The target is a FecR protein domain-containing protein from Chryseolinea: MRYNLSVSAARSAFFVVACLTTAAFGQPPATLRLKPGENIRTTSWRDSVYRFSSYQEGQVIFISGPSPKYKMNYNVLSGDMEFISPKGDTMVLKKTPEVKLVMVGGHVFFLEPAQGYIEILIQQQLALGVQKEFVIARKDVEVSNGYSTSSNNTGAVVAYRGNSRSVTSNADLLVRINNTYFFIDQKNEAHPATKASLMKLFPDDRDKLKTYLKEQHTDFKQKDDLARLLAFCNGLAPGK

The starting binder is a nanobody (VHH): EVQLVESGGGLVQAGGSLRLSCVASGITISNSLMAWYRQPPGNERDWVATIHQQLKLYADSVKGRFTVSRDNAKNTLYLQMNSLEPEDTATYYCWDNSANIWGQGTLVTVSS

Predicted starting complex, target first:
């Protein structure tokens, strides 16, 4: 019947709803170069911080009952679920234990206490979820006195999850959106999508899993590989 | 005209099982997000389980004991409740997202 949405007075939400010119692409470039002093909010990526190209009809499933329907979007940069109030204001859904699921445009997000929102892609015996994150892939090296200091090379990947704070630097940055996959078990616990997680989830079938992963060359960073793996796991007996 | 009707509640001993049904009429539930809630006597309504397409999620208190399912041909949502405990005593309600409606509830009493 009614939780009202838990309305945080929009302290952290500084986002344009209707996306001034809603990019026709729907996908950001694989990488973005930020020049010194620029930040992601003042560049061509400004609208790409949202999961969807526009706010979609959504609804929150609270412990006490579902919310009214609102126009909603997921902010990948801040990790916040945003909605448009009846008065037209952009608001941020407060993350509390009362929130069980959020549905936005037919997509379901599970709120994991430790991880934040995970978008559910597939559920069988094991569910597959994804969390999109901004990562800094590389910084250009600043040349000083005729030689280069290798302080920011390609080995340093930093996942960025920040409220309204923009990514900025005194040097050029290469920024990309990365997908992190999770297995969600029947206890609603999220595990990183890894071989180690599978071995813990199916302790009695470790040999079968090792054989499958070897023969199929499963890439845990590829959604389609994980989907096939989940279908295989339907025939296995999960651990406690 | 649009209705959800729960049935299958009753008195059961601890450790027993029941299957609740929620029959929809006036709407098709086949791809709808649906949930089971329960309200223990004198307490607030509490979430039990959600089903959406193949997605099934459960409250911590019922994981491993309860199973939500749907038969699209019968336009019916089910809740299979195993290993029932006295704490499971409640009126159980189904809810449908697409029509945003509730059933009238079915009472489950688990005696010790």
């Amino acid at each position: 019947m009614r939780y009202n949405l838990s309305v945080s007075a929009a302290r952290s939400a500084f986002f344009v709803v209707a996306c001034l010119t809603t990019a026709a692409f729907g996908q950001p470039p694989a990488t973005l170069r930020l020049k010194p002093g620029e930040n992601i909010r003042t560049t061509s990526w400004r609208d790409s911080v949202y999961r969807f190209s526009s706010y979609q009809e959504g609804q929150v499933i609270f412990i006490s009952g579902p919310s009214p329907k609102y126009k909603m979007n997921y902010n990948v940069l801040s990790g916040d679920m945003e909605f448009i109030s009846p008065k037209g204001d952009t608001m941020v859904l407060k993350k509390t234990p009362e929130v069980k699921l959020v549905m936005v445009g037919g997509h379901v997000f599970f709120l994991e206490p430790a991880q934040g929102y995970i978008e559910i892609l597939i559920q069988q015996q094991l569910a597959l979820g994804v969390q999109k994150e901004f990562v800094i892939a590389r910084k250009d090296v600043e040349v000083s006195n005729g030689y280069s200091t290798s302080s920011n090379n390609t080995g340093a990947v930093v996942a960025y999850r920040g409220n309204s704070r923009s990514v900025t630097s005194n040097a050029d940055l290469l920024v990309r959106i990365n997908n992190t996959y999770f297995f969600i078990d029947q206890k609603n616990e999220a595990h990183p999508a890894t071989k180690a997680s599978l071995m813990k989830l199916f302790p009695d079938d470790r040999d079968k899993l090792k054989t499958y992963l070897k023969e199929q060359h499963t890439d845990f960073k590829q959604k389609d590989d994980l989907a096939r793996l989940l279908a295989f796991c339907n025939g296995l007996a999960p651990g406690k | 005209e649009v209705q959800l009707v729960e049935s299958g509640g009753g008195l059961v001993q601890a450790g027993g099982s029941l299957r609740l049904s929620c029959v929809a009429s006036g709407i098709t539930i086949s791809n709808s997000l649906m949930a089971w809630y329960r309200q223990p006597p004198g307490n607030e309504r509490d979430w039990v389980a959600t089903i959406h397409q193949q997605l099934k999620l459960y409250a911590d208190s019922v994981k491993g004991r309860f199973t939500v399912s749907r038969d699209n041909a019968k336009n019916t949502l089910y809740l299979q409740m195993n290993s029932l405990e006295p704490e499971d005593t409640a009126t159980y309600y189904c809810w449908d997202n697409s029509a945003n409606i509730w059933g009238q509830g079915t009472l489950v009493t688990v005696s010790s």

The site spans several target strands and adjoining loops. Nanobody residues L33, T50, H52 and L57 cover a hydrophobic patch formed by target I61, L101, M103, V108 and F110. Framework Y37 and W47 hydrogen-bond to the backbone of target F62 and I63. In CDR3, W95 rests against target Q59, I61 and P66, and N97 hydrogen-bonds to Q59. Numbering is sequential along each chain, not by an antibody scheme.

All structures, and all calls on whether a mutation strengthens, weakens or maintains binding, come from computation rather than measurement. Each candidate is made from and compared with the parent, the best design so far.

L33V+K56Q+N97I is computed to be strongly unfavorable. In the parent, L33 touches target I61 and M103, while K56 has no steady partner. The candidate cannot be placed reliably, so its contacts are unknown. Valine has less reach and isoleucine cannot keep the side-chain hydrogen bond to target Q59, and either could contribute.

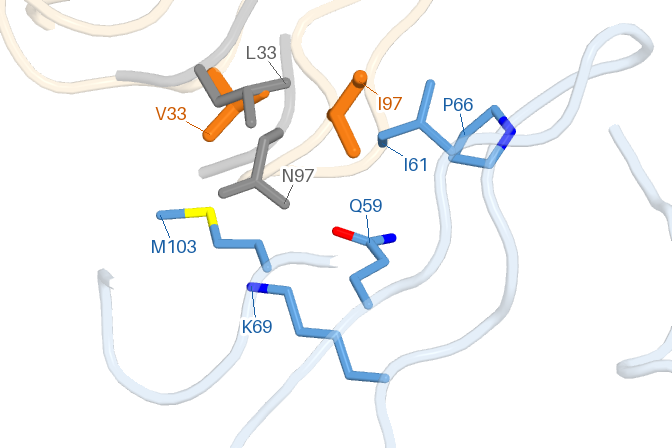
N97I and L33V overlaid on the parent's pose near target Q59, I61 and M103, with old side chains gray, new ones orange and target residues blue. In every panel, a dashed line is a polar contact in that particular model; some don't hold up in repeat predictions, and the text doesn't count them.

Q54G+N97Q is computed to be favorable and becomes the parent. Q97, one methylene longer than asparagine, keeps the hydrogen bond to target Q59 and also reaches M103. G54 gives up most of the old packing on target Q123. The longer amide is a plausible source of the gain, but the two mutations are not tested apart.

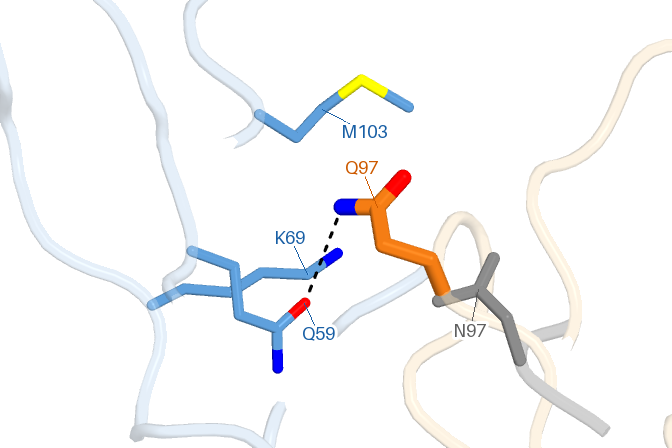
N97Q with target Q59, K69 and M103.

For L55W the computed effect is favorable, and the mutation is carried forward. Leucine touches only target Q123, whereas tryptophan also lies against L101, I120, A127 and I184. Backbone hydrogen bonds appear from W55 to target Q124 and from G54 to target Q123. The large indole seems to fill a hydrophobic pocket and settle CDR2 against the neighboring target loop.

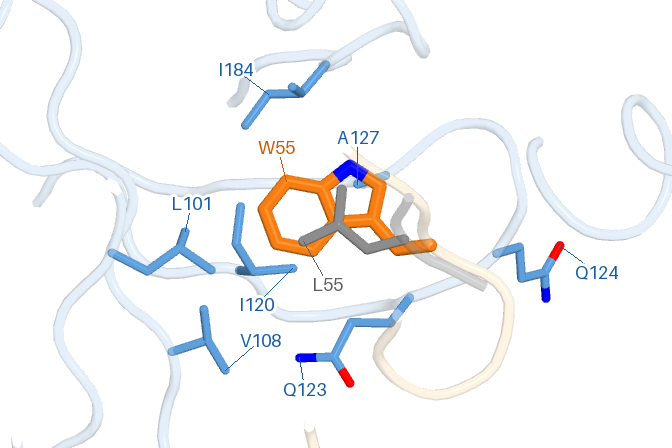
L55W among target L101, I120, Q123, A127 and I184.

S98P is computed to be about neutral, and the parent keeps serine. Both residues hydrogen-bond to target K69 through their backbone, which may be why this swap matters little.

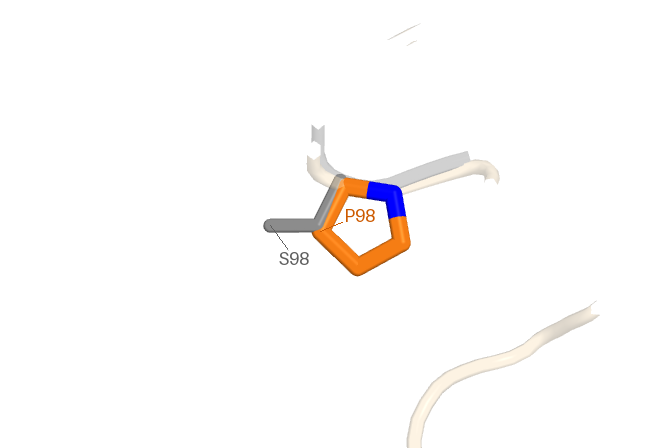
S98P, with no target residue close enough to be drawn.

H52R+L57K+Y58I comes out strongly unfavorable in the computation, with no dependable binding geometry. The parent's H52 touches target Q123, its L57 touches L101 and N188, and its Y58 backbone bonds to N188. A lysine charge beside the hydrophobic patch could be costly, though the other mutations may share the blame.

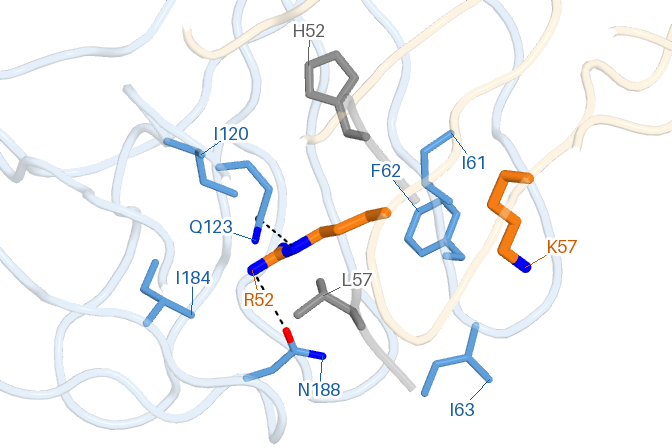
H52R and L57K, shown with target I63, I120, Q123 and N188.

T50M+W95Y is computed to be highly unfavorable. In the parent, T50 sits against target L101 and W95 spans target Q59, I61 and P66. The candidate's placement is uncertain. Methionine may crowd a small space, or tyrosine may cover too little of the surface under the indole.

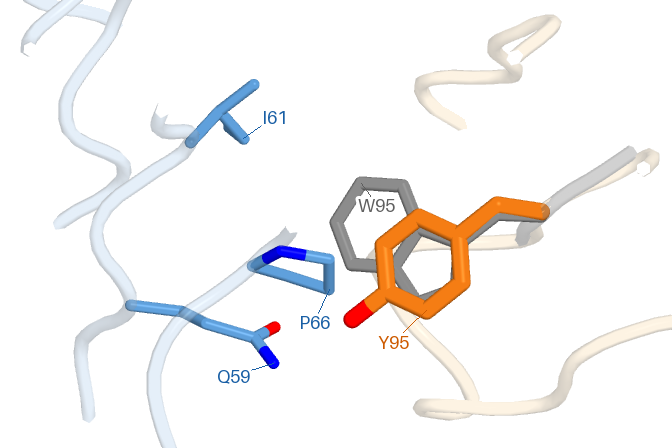
W95Y overlaid on the parent's pose, beside target Q59, I61 and P66.

Q97Y has a large unfavorable computed effect. The ring still touches target Q59 and M103, but the hydrogen bond to Q59 disappears, as does the one from nanobody S98 to target K69. Packing alone apparently cannot replace the amide, and the added bulk may shift CDR3.

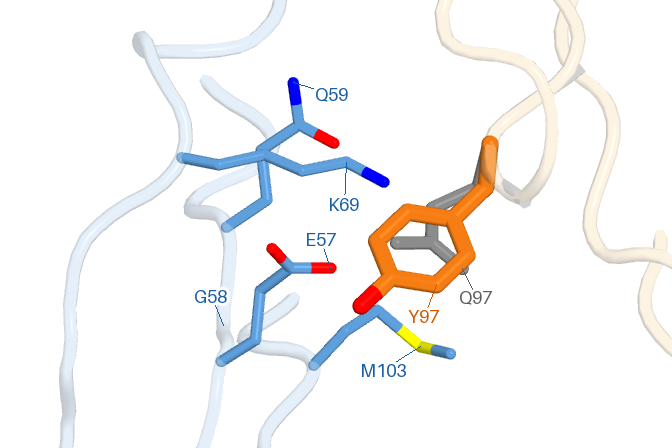
Q97Y near target E57, G58, Q59, K69 and M103.

Q97T+S98A is computed to be unfavorable. The shorter T97 only grazes target Q59, K69 and M103, and A98 hardly meets K69. Both positions lose their hydrogen bonds, which probably accounts for the decline, although the share of each is unknown.

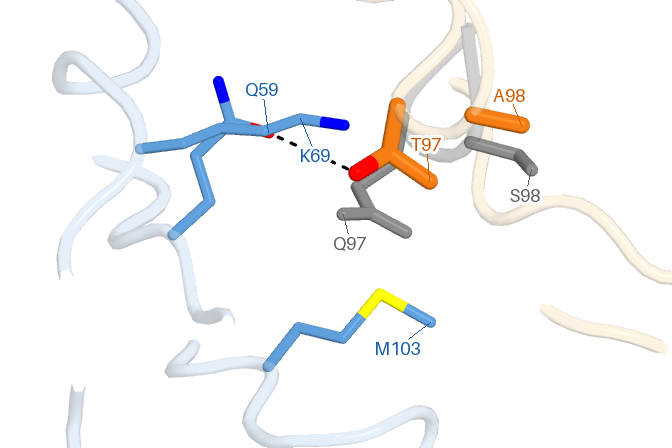
Q97T and S98A with target Q59, K69 and M103.

With W95M+Q97L, the computed result is strongly unfavorable and no convincing complex emerges. The pair removes both the ring lying on target Q59, I61 and P66 and an amide bonded to Q59. Flexible aliphatic side chains may be poor substitutes at this partly polar edge.

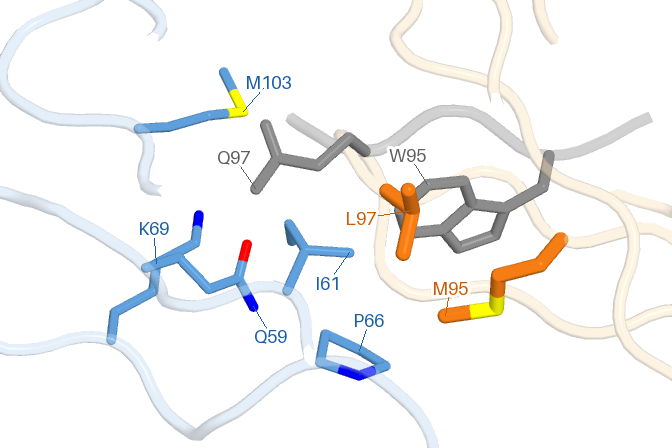
Q97L and W95M near target Q59, I61, P66 and M103.

L57F is computed to be unfavorable. Phenylalanine stays on target N188 but trades L101 for K100 and F110. Nearby, nanobody Q53 leaves target Q123, and G54 and W55 lose their backbone bonds to target Q123 and Q124. The ring appears to gain its own contacts by pushing CDR2 out of position.

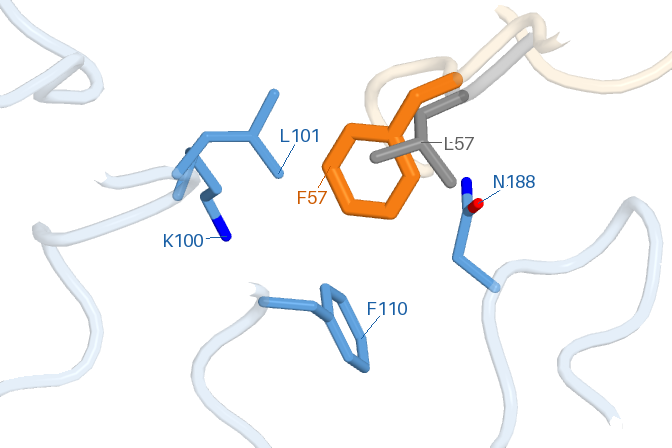
L57F among target K100, L101, F110 and N188.

Computation finds L33E+G54S+N100I very unfavorable, and gives no trustworthy view of the new contacts. Glutamate brings charge to where leucine meets target I61 and M103. Serine replaces a glycine whose backbone bonds to target Q123 and Q125. Isoleucine removes the amide of N100, which bonds to target Q59 and lies against K69. Any of these could be responsible.

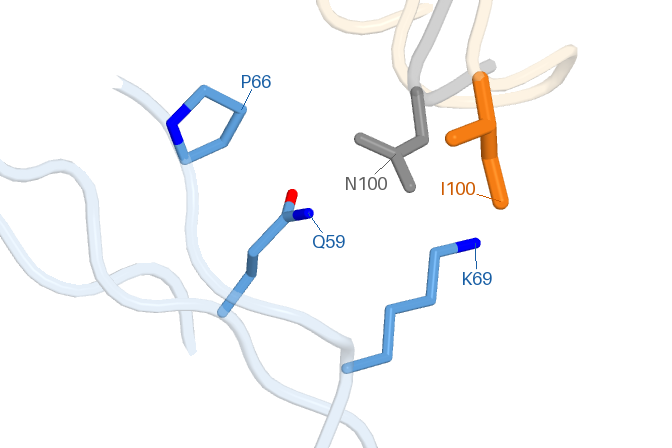
N100I with target Q59, P66 and K69.

G54W+S98M is computed to be unfavorable. M98 retains the backbone bond to target K69. W54 leans on target Q123 but lacks glycine's backbone bonds to Q123 and Q125, and W55 loses its bond to target Q124. This pattern suggests, without isolating the cause, that glycine lets the two loops approach closely.

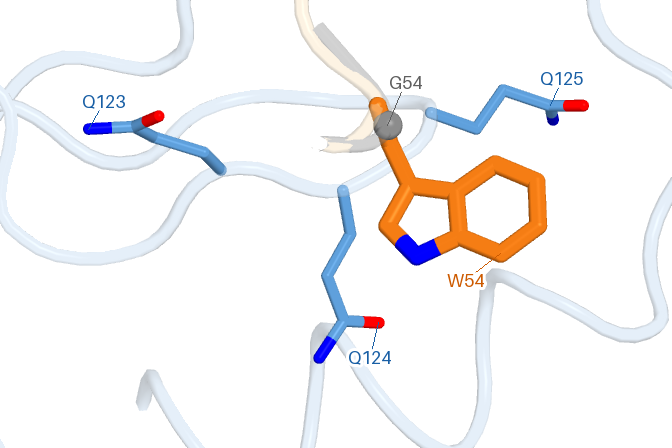
G54W beside target Q123, Q124 and Q125.

The computed outcome of L33S+Q97F is strongly unfavorable, with the binding mode left unresolved. Serine offers little to target I61 and M103 compared with leucine, and phenylalanine cannot reproduce glutamine's hydrogen bond to target Q59. Both losses may matter.

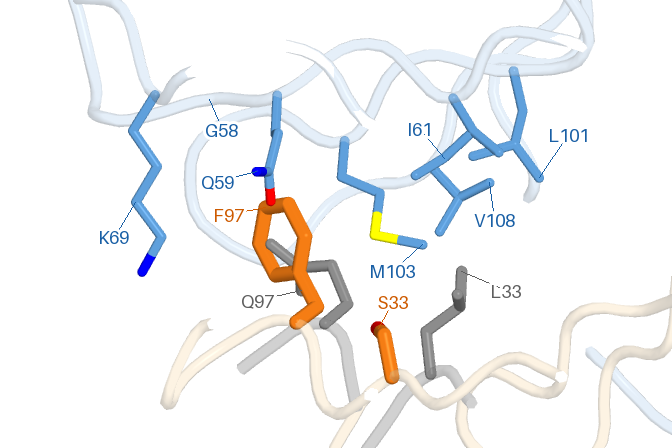
Q97F and L33S near target Q59, I61, L101 and M103.

H52K+Q53G+K56T is computed to be favorable and is kept. Where histidine touches only target Q123, K52 also lies along M103 and V108, presumably using its aliphatic stem. G53 largely releases target Q123, while T56 exchanges a glancing contact with target Q186 for a backbone bond to N188. W55 gains packing on target V108 and N188 and a hydrogen bond to N188, but loses I184 and the Q124 bond. Framework K63 also loses its bond to target K187. CDR2 seems to reseat as a whole, so no single mutation earns the credit.

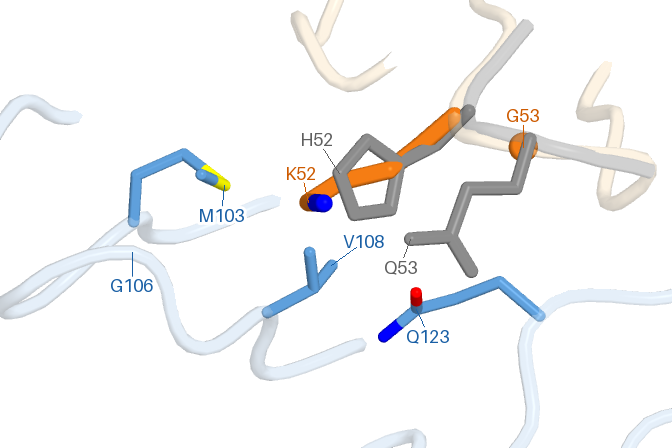
H52K and Q53G with target M103, G106, V108 and Q123.

The best design overall carries H52K+Q53G+Q54G+L55W+K56T+N97Q. It is computed to be far more favorable than the start, and its interface is predicted with confidence: EVQLVESGGGLVQAGGSLRLSCVASGITISNSLMAWYRQPPGNERDWVATIKGGWTLYADSVKGRFTVSRDNAKNTLYLQMNSLEPEDTATYYCWDQSANIWGQGTLVTVSS

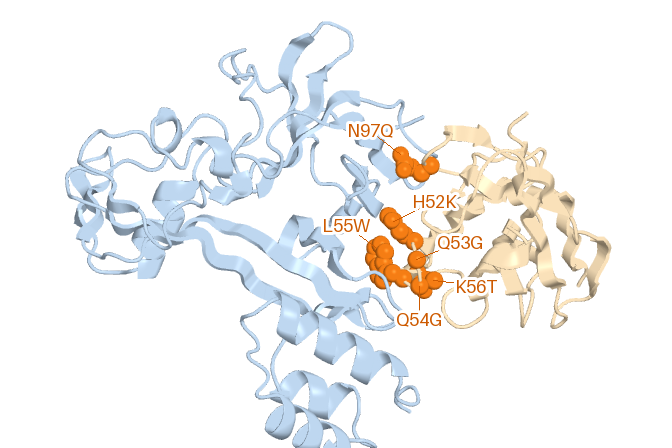
The whole final complex, with the target pale blue, the nanobody pale orange and side chains that differ from the start as orange spheres.

The predictions favor a binder that covers the target's hydrophobic strands and makes hydrogen bonds around their edges. In CDR2, the clearest preference is for tryptophan at 55, reaching target L101, V108, F110, I120 and A127. Leucine suits 57 better than phenylalanine, and glycine at 54 pairs its backbone with target Q123. Nanobody K52, G53 and T56 are supported as a set.

In CDR3, the predictions favor glutamine at 97, which bonds to target Q59 while touching M103. Position 98 works through its backbone and accepts serine or proline. Nanobody L33, T50, W95 and N100 look worth keeping, although they change only in combinations, and framework Y37, W47 and W102 make contacts that no mutation tests. The predictions argue against rings at 57 or 97 and, less directly, against bulk at 54, shorter or polar residues at 33, charge at 57 and smaller side chains at 95.